Biochemist: A histidine on one of the target's helices marks this site, beside the strand that begins the chain. The target is a reductase from Lactobacillaceae, and the binder is a nanobody.

Target sequence: MLYKYKKDYEKIVMGFLSYLTDFKNIRNLKDEMKLYNQTDEYQIFLYRPEPDQDFVGIVGIQMTEQFVMLRYISLAPNYRDQQNEFNLLADLAHAFPNDEVLATPEYARLLSDFTRQNHG

Starting nanobody: QVQLVESGGGLVQAGDSLTLSCAASGRTFGVYDMGWFRQHPGKEREFVASINQYGDSTYYADSVKGRFTISRDDVKNMVYLQMNSLKPEDTAVYYCAAESGVVGPMKPEEVDYWGQGTQVTVSS

The two are predicted to dock like this:
Amino acid sequence: MLYKYKKDYEKIVMGFLSYLTDFKNIRNLKDEMKLYNQTDEYQIFLYRPEPDQDFVGIVGIQMTEQFVMLRYISLAPNYRDQQNEFNLLADLAHAFPNDEVLATPEYARLLSDFTRQNHG
Amino acid sequence: QVQLVESGGGLVQAGDSLTLSCAASGRTFGVYDMGWFRQHPGKEREFVASINQYGDSTYYADSVKGRFTISRDDVKNMVYLQMNSLKPEDTAVYYCAAESGVVGPMKPEEVDYWGQGTQVTVSS
């Protein structure tokens, strides 16, 4: 299940972002949080498998006029496997039923594998 | 930024059916739990029904269970409240509501966005 970022979740989101190599640098992390606090073009969602669980990850996107660009996924260590990534991607696709979801180069293979698994 | 606009209210007789609609704007609609509240004259808003972002979990106030059904259409960004076997005590202004990150029935203080409301009047 995906949950829209709120300012109250800022520390949680920063924690998950810090797992990503680019955001181990505090300057990059602070700059990234500015995007989510100042613009609707860049959106971040918190992720948990069930409503009664703690958040276990985040997904960052960029919304364009015609599609949603997947920018990154960060999951807690115990959830770092393809099935949990696919479950998160399924939630993302459900959240944006009228948008095509595309990916940056780093996530293009994951999204391709997800699409192939769902079409069987 | 989600905007909610209710429609379908009106004057009906006891025993009639009525369908309320809520049109939602915004591309993030699919991440919200949706609900309906109602406000009787001189009273606070009370919870009526809610449906989670997937449409697979619903909650109803005891006073409407078995008579009202909430549903959602995420492609059209619509939420519906089917009201059957209407009673005079169902007379109220009905409000569409959206929230994210809450488990169970909605509480008014936890709602992120409200609609403007639509009047339902059930005459005896």
């Amino acid at each position: 299940m995906l949950y829209k970022y709120k300012k109250d979740y800022e520390k949680i989101v920063m924690g998950f972002l810090s797992y990503l190599t680019d955001f181990k640098n505090i300057r990059n992390l602070k700059d990234e949080m500015k995007l989510y606090n100042q613009t609707d073009e860049y959106q971040i969602f918190l992720y948990r498998p069930e409503p009664d669980q703690d958040f276990v990850g985040i997904v960052g996107i960029q919304m364009t006029e015609q599609f949603v660009m997947l920018r990154y996924i960060s999951l807690a260590p115990n959830y770092r496997d393809q099935q949990n990534e696919f479950n998160l991607l399924a939630d993302l696709a459900h959240a944006f039923p009228n948008d095509e979801v595309l990916a940056t180069p780093e996530y293009a293979r994951l999204l391709s594998d997800f699409t192939r698994q769902n079409h069987g | 930024q989600v905007q909610l606009v209710e429609s379908g209210g009106g004057l009906v007789q006891a025993g009639d059916s009525l369908t309320l609609s809520c049109a939602a704007s915004g591309r993030t609609f699919g991440v919200y739990d949706m609900g309906w509240f109602r406000q009787h004259p001189g009273k606070e808003r009370e919870f009526v029904a809610s449906i989670n972002q997937y449409g697979d979990s619903t909650y109803y106030a005891d006073s409407v269970k078995g008579r009202f059904t909430i549903s959602r259409d995420d492609v059209k960004n619509m939420v519906y409240l089917q009201m059957n076997s209407l009673k005079p005590e169902d007379t109220a202004v009905y409000y569409c509501a959206a929230e994210s990150g809450v488990v169970g029935p909605m509480k008014p203080e936890e709602v992120d966005y409200w609609g403007q409301g639509t009047q339902v009047t059930v005459s005896s």

How do they meet?

Structural biologist: The structures and outcomes here are all computed, so treat them as plausible estimates rather than measurements. Numbering is sequential, not by an antibody scheme. That histidine, target H94, faces the nanobody's CDR2 loop. CDR1 covers target F45, M63 and F96, while CDR3 reaches target K4, K6 and P51.

Biochemist: Each round is compared with the reference, the best design so far. What does S to A at position 100 do?

Structural biologist: It ranks lower. In CDR3, S100 hydrogen-bonds to the backbone of target K4 and, through its own backbone, to K6. Alanine gives no reliable pose, so blaming the missing hydroxyl is only an inference.

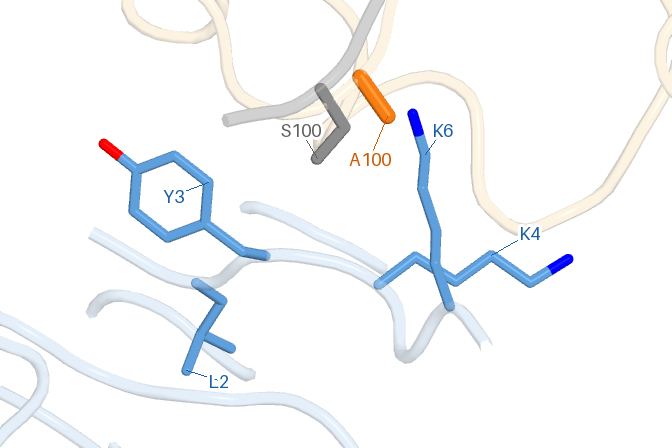
S to A at position 100, with the old side chain gray, the new one orange, and target L2, Y3, K4 and K6 blue. These views use one predicted model apiece and draw its polar contacts as dashes; a bond that most other predictions lack is treated as absent in the text.

Biochemist: And R to F at position 27, in CDR1?

Structural biologist: Predicted binding is essentially unchanged, and the reference stays. Arginine lies against target M63, hydrogen-bonds to the T64 backbone and forms a salt bridge with D99. Phenylalanine makes no consistent contact, but binder T28 gains a hydrogen bond to target Q43 and binder V31 meets target L2, which may compensate.

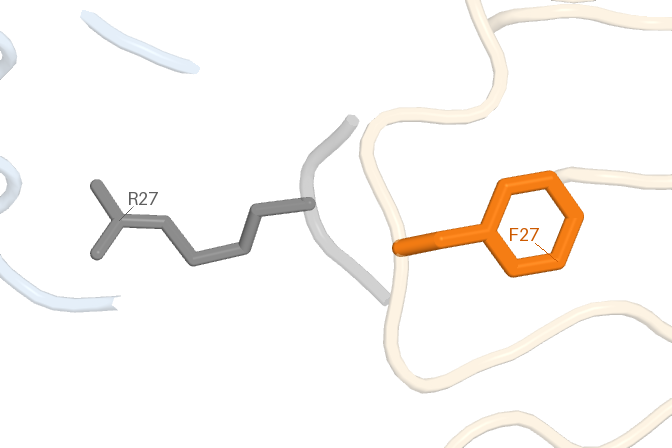
R to F at position 27, with the old binder laid onto the new pose.

Biochemist: What about Y to S at position 54, in CDR2?

Structural biologist: That is predicted to destabilize the complex. Tyrosine rests against target M1, D91 and H94 and hydrogen-bonds to D91. Serine is probably too short to do the same, though the variant's placement is uncertain.

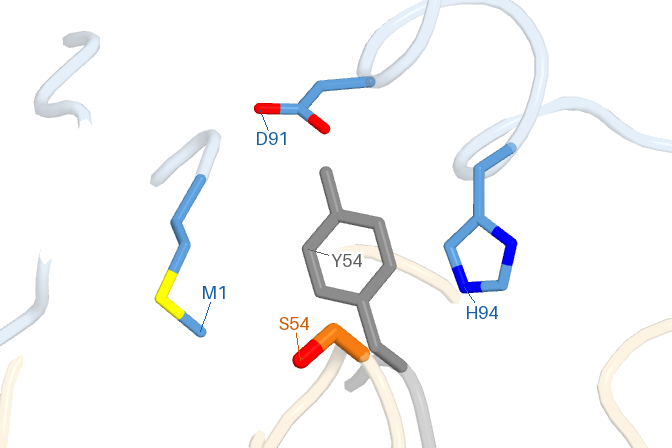
Y to S at position 54, with target M1, D91 and H94.

Biochemist: G to V at position 101?

Structural biologist: It comes out behind in the prediction. This CDR3 glycine only grazes target Y3 and R48. Valine yields no dependable pose; perhaps a branched side chain restricts the loop's shape.

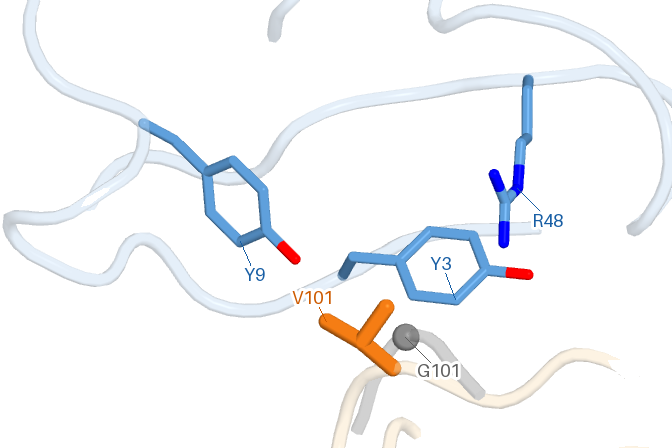
G to V at position 101, with target Y3, Y9 and R48.

Biochemist: How does V to T at position 31 fare?

Structural biologist: Predicted binding is reduced. In CDR1, valine sits against target F45. The variant cannot be placed with confidence, but threonine trades a methyl for a hydroxyl, which plausibly suits that hydrophobic neighbor less.

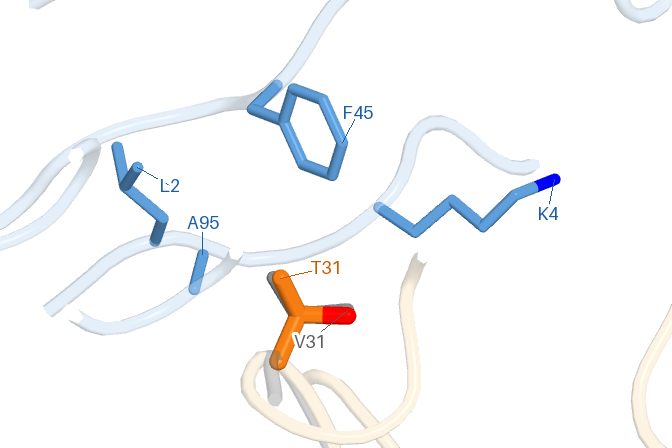
V to T at position 31, with target L2, K4, F45 and A95.

Biochemist: This round pairs T to S at position 28 with S to Q at position 100. What happens?

Structural biologist: The pair ranks higher and becomes the reference. Position 28 touches target F96 with either residue. Q100 keeps the hydrogen bond to the target's K4 backbone and adds packing against Y3 and K4, presumably through its longer reach. The bond to target K6 goes, as do those from binder Q53 to target L2 and binder D74 to target H94. This round alone cannot divide the credit.

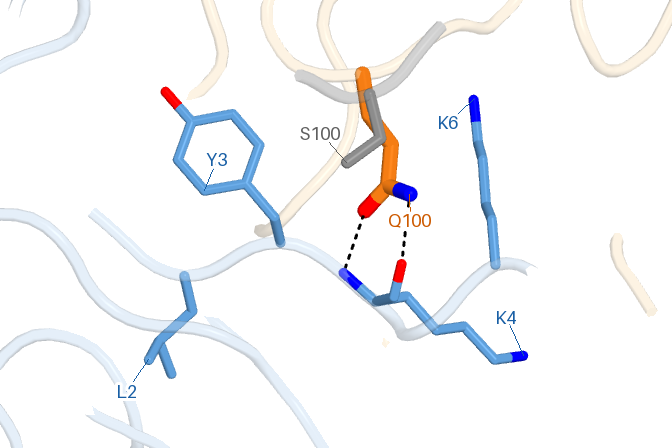
S to Q at position 100, with target L2, Y3, K4 and K6.

Biochemist: And Y to E at position 32, together with Q to D at position 100?

Structural biologist: That design is far less likely to bind, by the model, and has no trustworthy pose. In CDR1, Y32 only brushes target K4, whereas binder Q100 packs and hydrogen-bonds there. Acids might seem suited to a nearby lysine, but they are costly to pull from water, and aspartate is shorter than glutamine. Either substitution could be responsible.

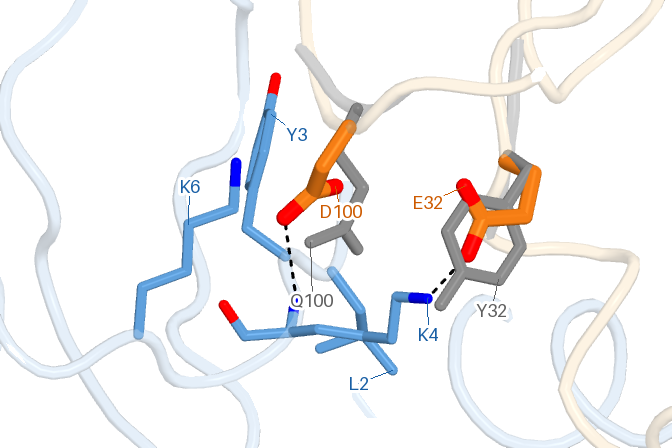
Y to E at position 32 and Q to D at position 100, with target L2, Y3, K4 and K6.

Biochemist: What about V to I at position 31?

Structural biologist: It is predicted to stabilize the complex and is carried forward. Both residues contact target F45 and A95, and binder D74 now meets target P97. The extra carbon probably fills this hydrophobic patch better, which fits the setback with polar threonine.

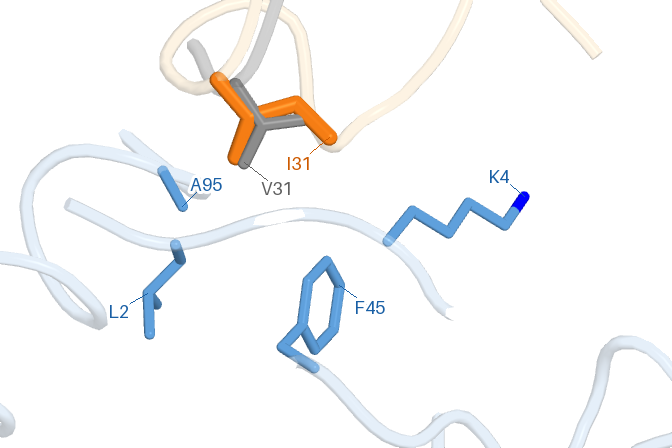
V to I at position 31, with target L2, K4, F45 and A95.

Biochemist: Q to R at position 53, in CDR2?

Structural biologist: Predicted binding is improved, so R53 joins the reference. Like glutamine, it lies against target M1 and bonds to H94 through its own backbone. It adds a hydrogen bond to the target's L2 backbone, a plausible benefit of a long, flexible donor, although binder G30 loses its backbone bond to H94.

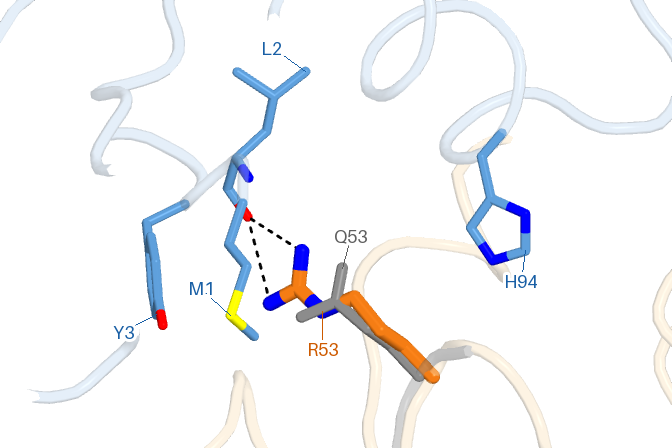
Q to R at position 53, with target M1, L2, Y3 and H94.

Biochemist: Then R to Y at position 53?

Structural biologist: It ranks far lower. Tyrosine keeps arginine's partners, adding a hydrogen bond to the target's M1 backbone and packing against H94, so its own contacts don't explain the drop. Neighboring binder Y54 trades packing against target M1 for D91, which may signal crowding.

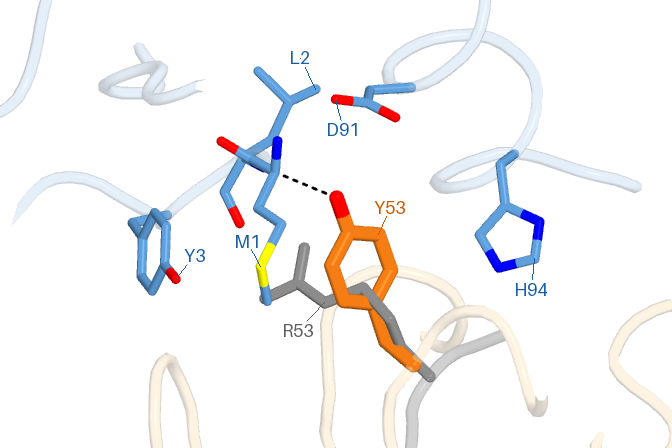
R to Y at position 53, with target M1, L2, Y3, D91 and H94.

Biochemist: What does Y to H at position 54 do?

Structural biologist: The design is less likely to bind, by the model. Histidine still touches target H94 but loses M1 and the hydrogen bond to D91. As with serine, the shorter side chain probably cannot span all three.

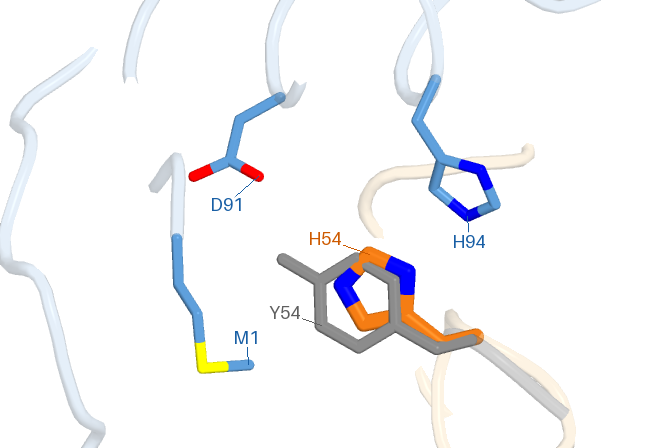
Y to H at position 54, with target M1, D91 and H94.

Biochemist: S to F at position 28, in CDR1?

Structural biologist: That comes out far behind in the prediction. Serine touches only target F96, while phenylalanine also reaches K4, Q43, F45 and M63. However, the backbone bond between binder G30 and target A95 disappears, and binder D74 leaves target P97. The ring may prop the loop out of position despite touching more residues.

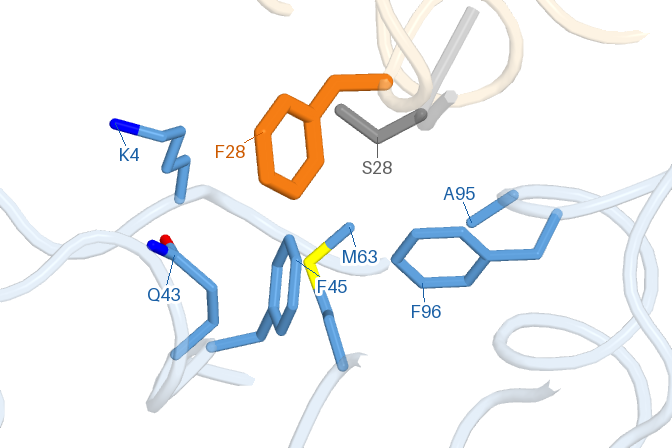
S to F at position 28, with target K4, Q43, F45, M63, A95 and F96.

Biochemist: And Q to S at position 100, restoring the starting residue?

Structural biologist: Predicted binding is sharply reduced. Serine merely skims target Y3, K4 and K6, without glutamine's packing or its bond to the K4 backbone. This isolates Q100 as important in the current reference, while the separate value of binder S28 remains unknown.

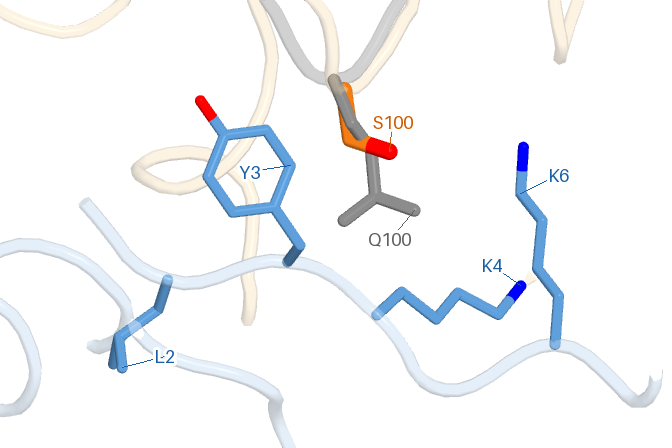
Q to S at position 100, with target L2, Y3, K4 and K6.

Biochemist: How about R to F at position 53?

Structural biologist: It is predicted to destabilize the complex greatly. Phenylalanine contacts target M1 and H94 but loses the bond to the L2 backbone. Tyrosine keeps that bond and also fares badly, so the likelier problem is the ring: with both, binder Y54 loses contact with target M1.

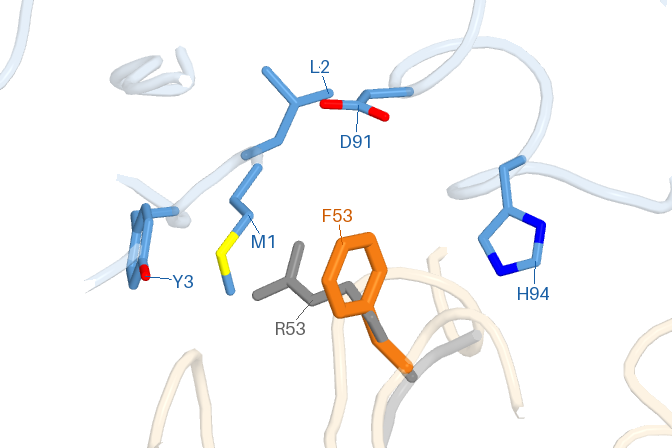
R to F at position 53, with target M1, L2, Y3, D91 and H94.

Biochemist: Q to I at position 100?

Structural biologist: It ranks much lower. Isoleucine retains target Y3 but gives up both the packing and the hydrogen bond at K4. Hydrophobic contact alone seems a poor replacement for glutamine's reach and polar tip.

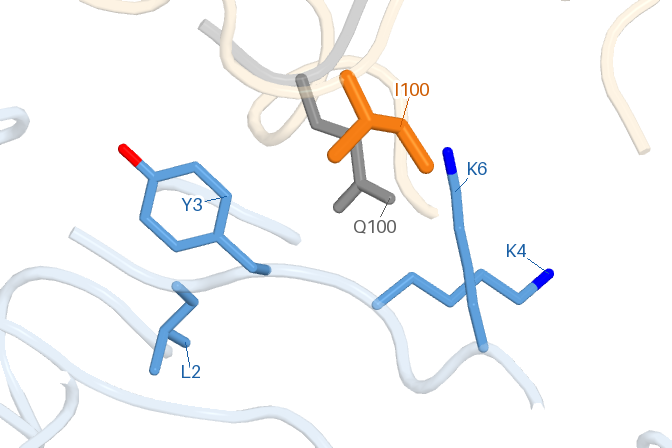
Q to I at position 100, with target L2, Y3, K4 and K6.

Biochemist: What comes of G to I at position 101 with V to I at position 103?

Structural biologist: The pair comes out behind in the prediction. In CDR3, I101 settles against target Y3, which glycine hardly reaches, and position 103 stays against target P51. Those contacts don't account for the loss. The earlier valine hints that branching at 101 is unwelcome, but neither substitution is isolated here.

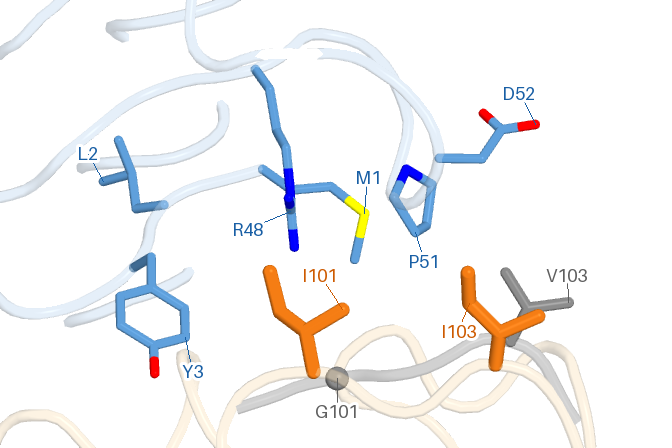
G to I at position 101 and V to I at position 103, with target residues including Y3, R48 and P51.

Biochemist: And R to K at position 27?

Structural biologist: Predicted binding is greatly reduced. Lysine preserves the packing against target M63 and F96, the T64 backbone bond and the D99 salt bridge, and adds a bond to the E65 backbone. The contacts offer no explanation, especially since phenylalanine is tolerated here in the starting design.

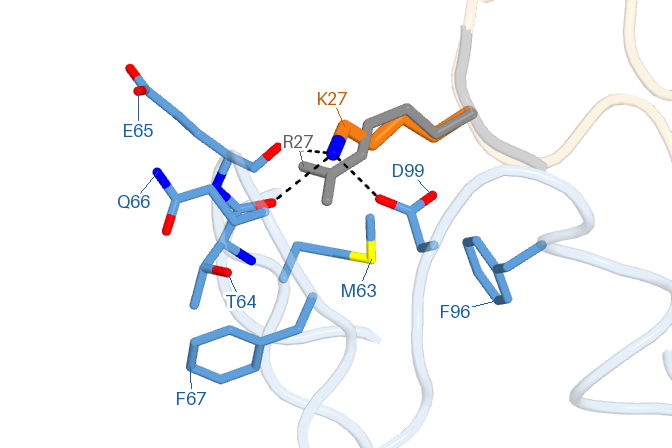
R to K at position 27, with target residues including M63, T64, E65, F96 and D99.

Biochemist: What about Q to W at position 100?

Structural biologist: By the model, it is much less likely to bind. Glutamine fits against target Y3 and K4, whereas tryptophan gives no convincing pose. Its large, rigid ring may not fit beside that strand.

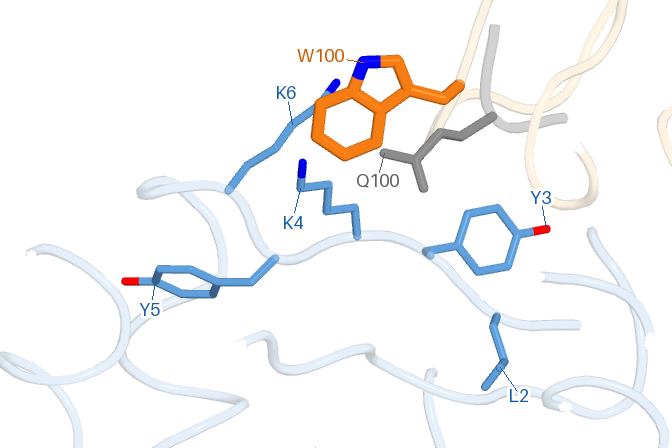
Q to W at position 100, with target L2, Y3, K4, Y5 and K6.

Biochemist: Which design is best overall?

Structural biologist: The one carrying T to S at position 28, V to I at position 31, Q to R at position 53 and S to Q at position 100. It ranks far higher than the start, with moderate confidence in its predicted interface.

Its sequence: QVQLVESGGGLVQAGDSLTLSCAASGRSFGIYDMGWFRQHPGKEREFVASINRYGDSTYYADSVKGRFTISRDDVKNMVYLQMNSLKPEDTAVYYCAAEQGVVGPMKPEEVDYWGQGTQVTVSS

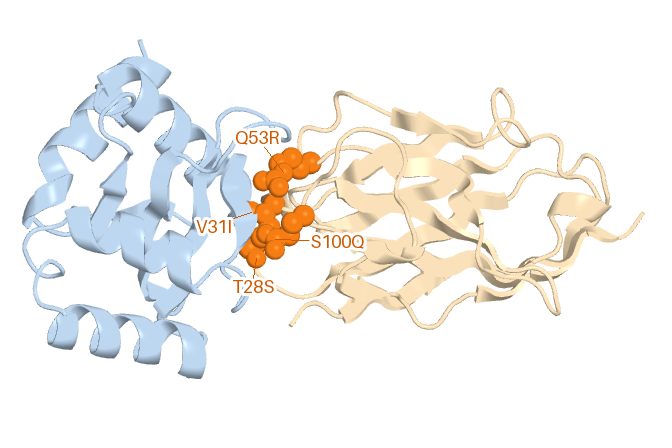
The whole final complex, with the target pale blue, the binder pale orange and the side chains that differ from the start as orange spheres.

Biochemist: So what does this target want from a binder?

Structural biologist: The predictions favor long, flexible, polar side chains that both pack along the target's first strand and hydrogen-bond to its backbone: binder R53 at target M1 and L2, and binder Q100 at target Y3 and K4. They favor tyrosine at 54, spanning target M1, D91 and H94, and hydrophobic isoleucine at 31 against target F45 and A95. Small residues suit binder positions 28 and 101. Binder R27 pairs with target D99 and is preferred to lysine, though that salt bridge is not shown to be essential. Binder V103 against target P51, and the salt bridge from binder D112 to target K6, extend the interface but are not tested alone.

The predictions disfavor aromatic rings at 28, 53 and 100, shorter or purely hydrophobic residues at 100, smaller ones at 54, a hydroxyl at 31 and branching at 101. Added contacts at one position can come with lost ones nearby, so judge each substitution across the whole interface.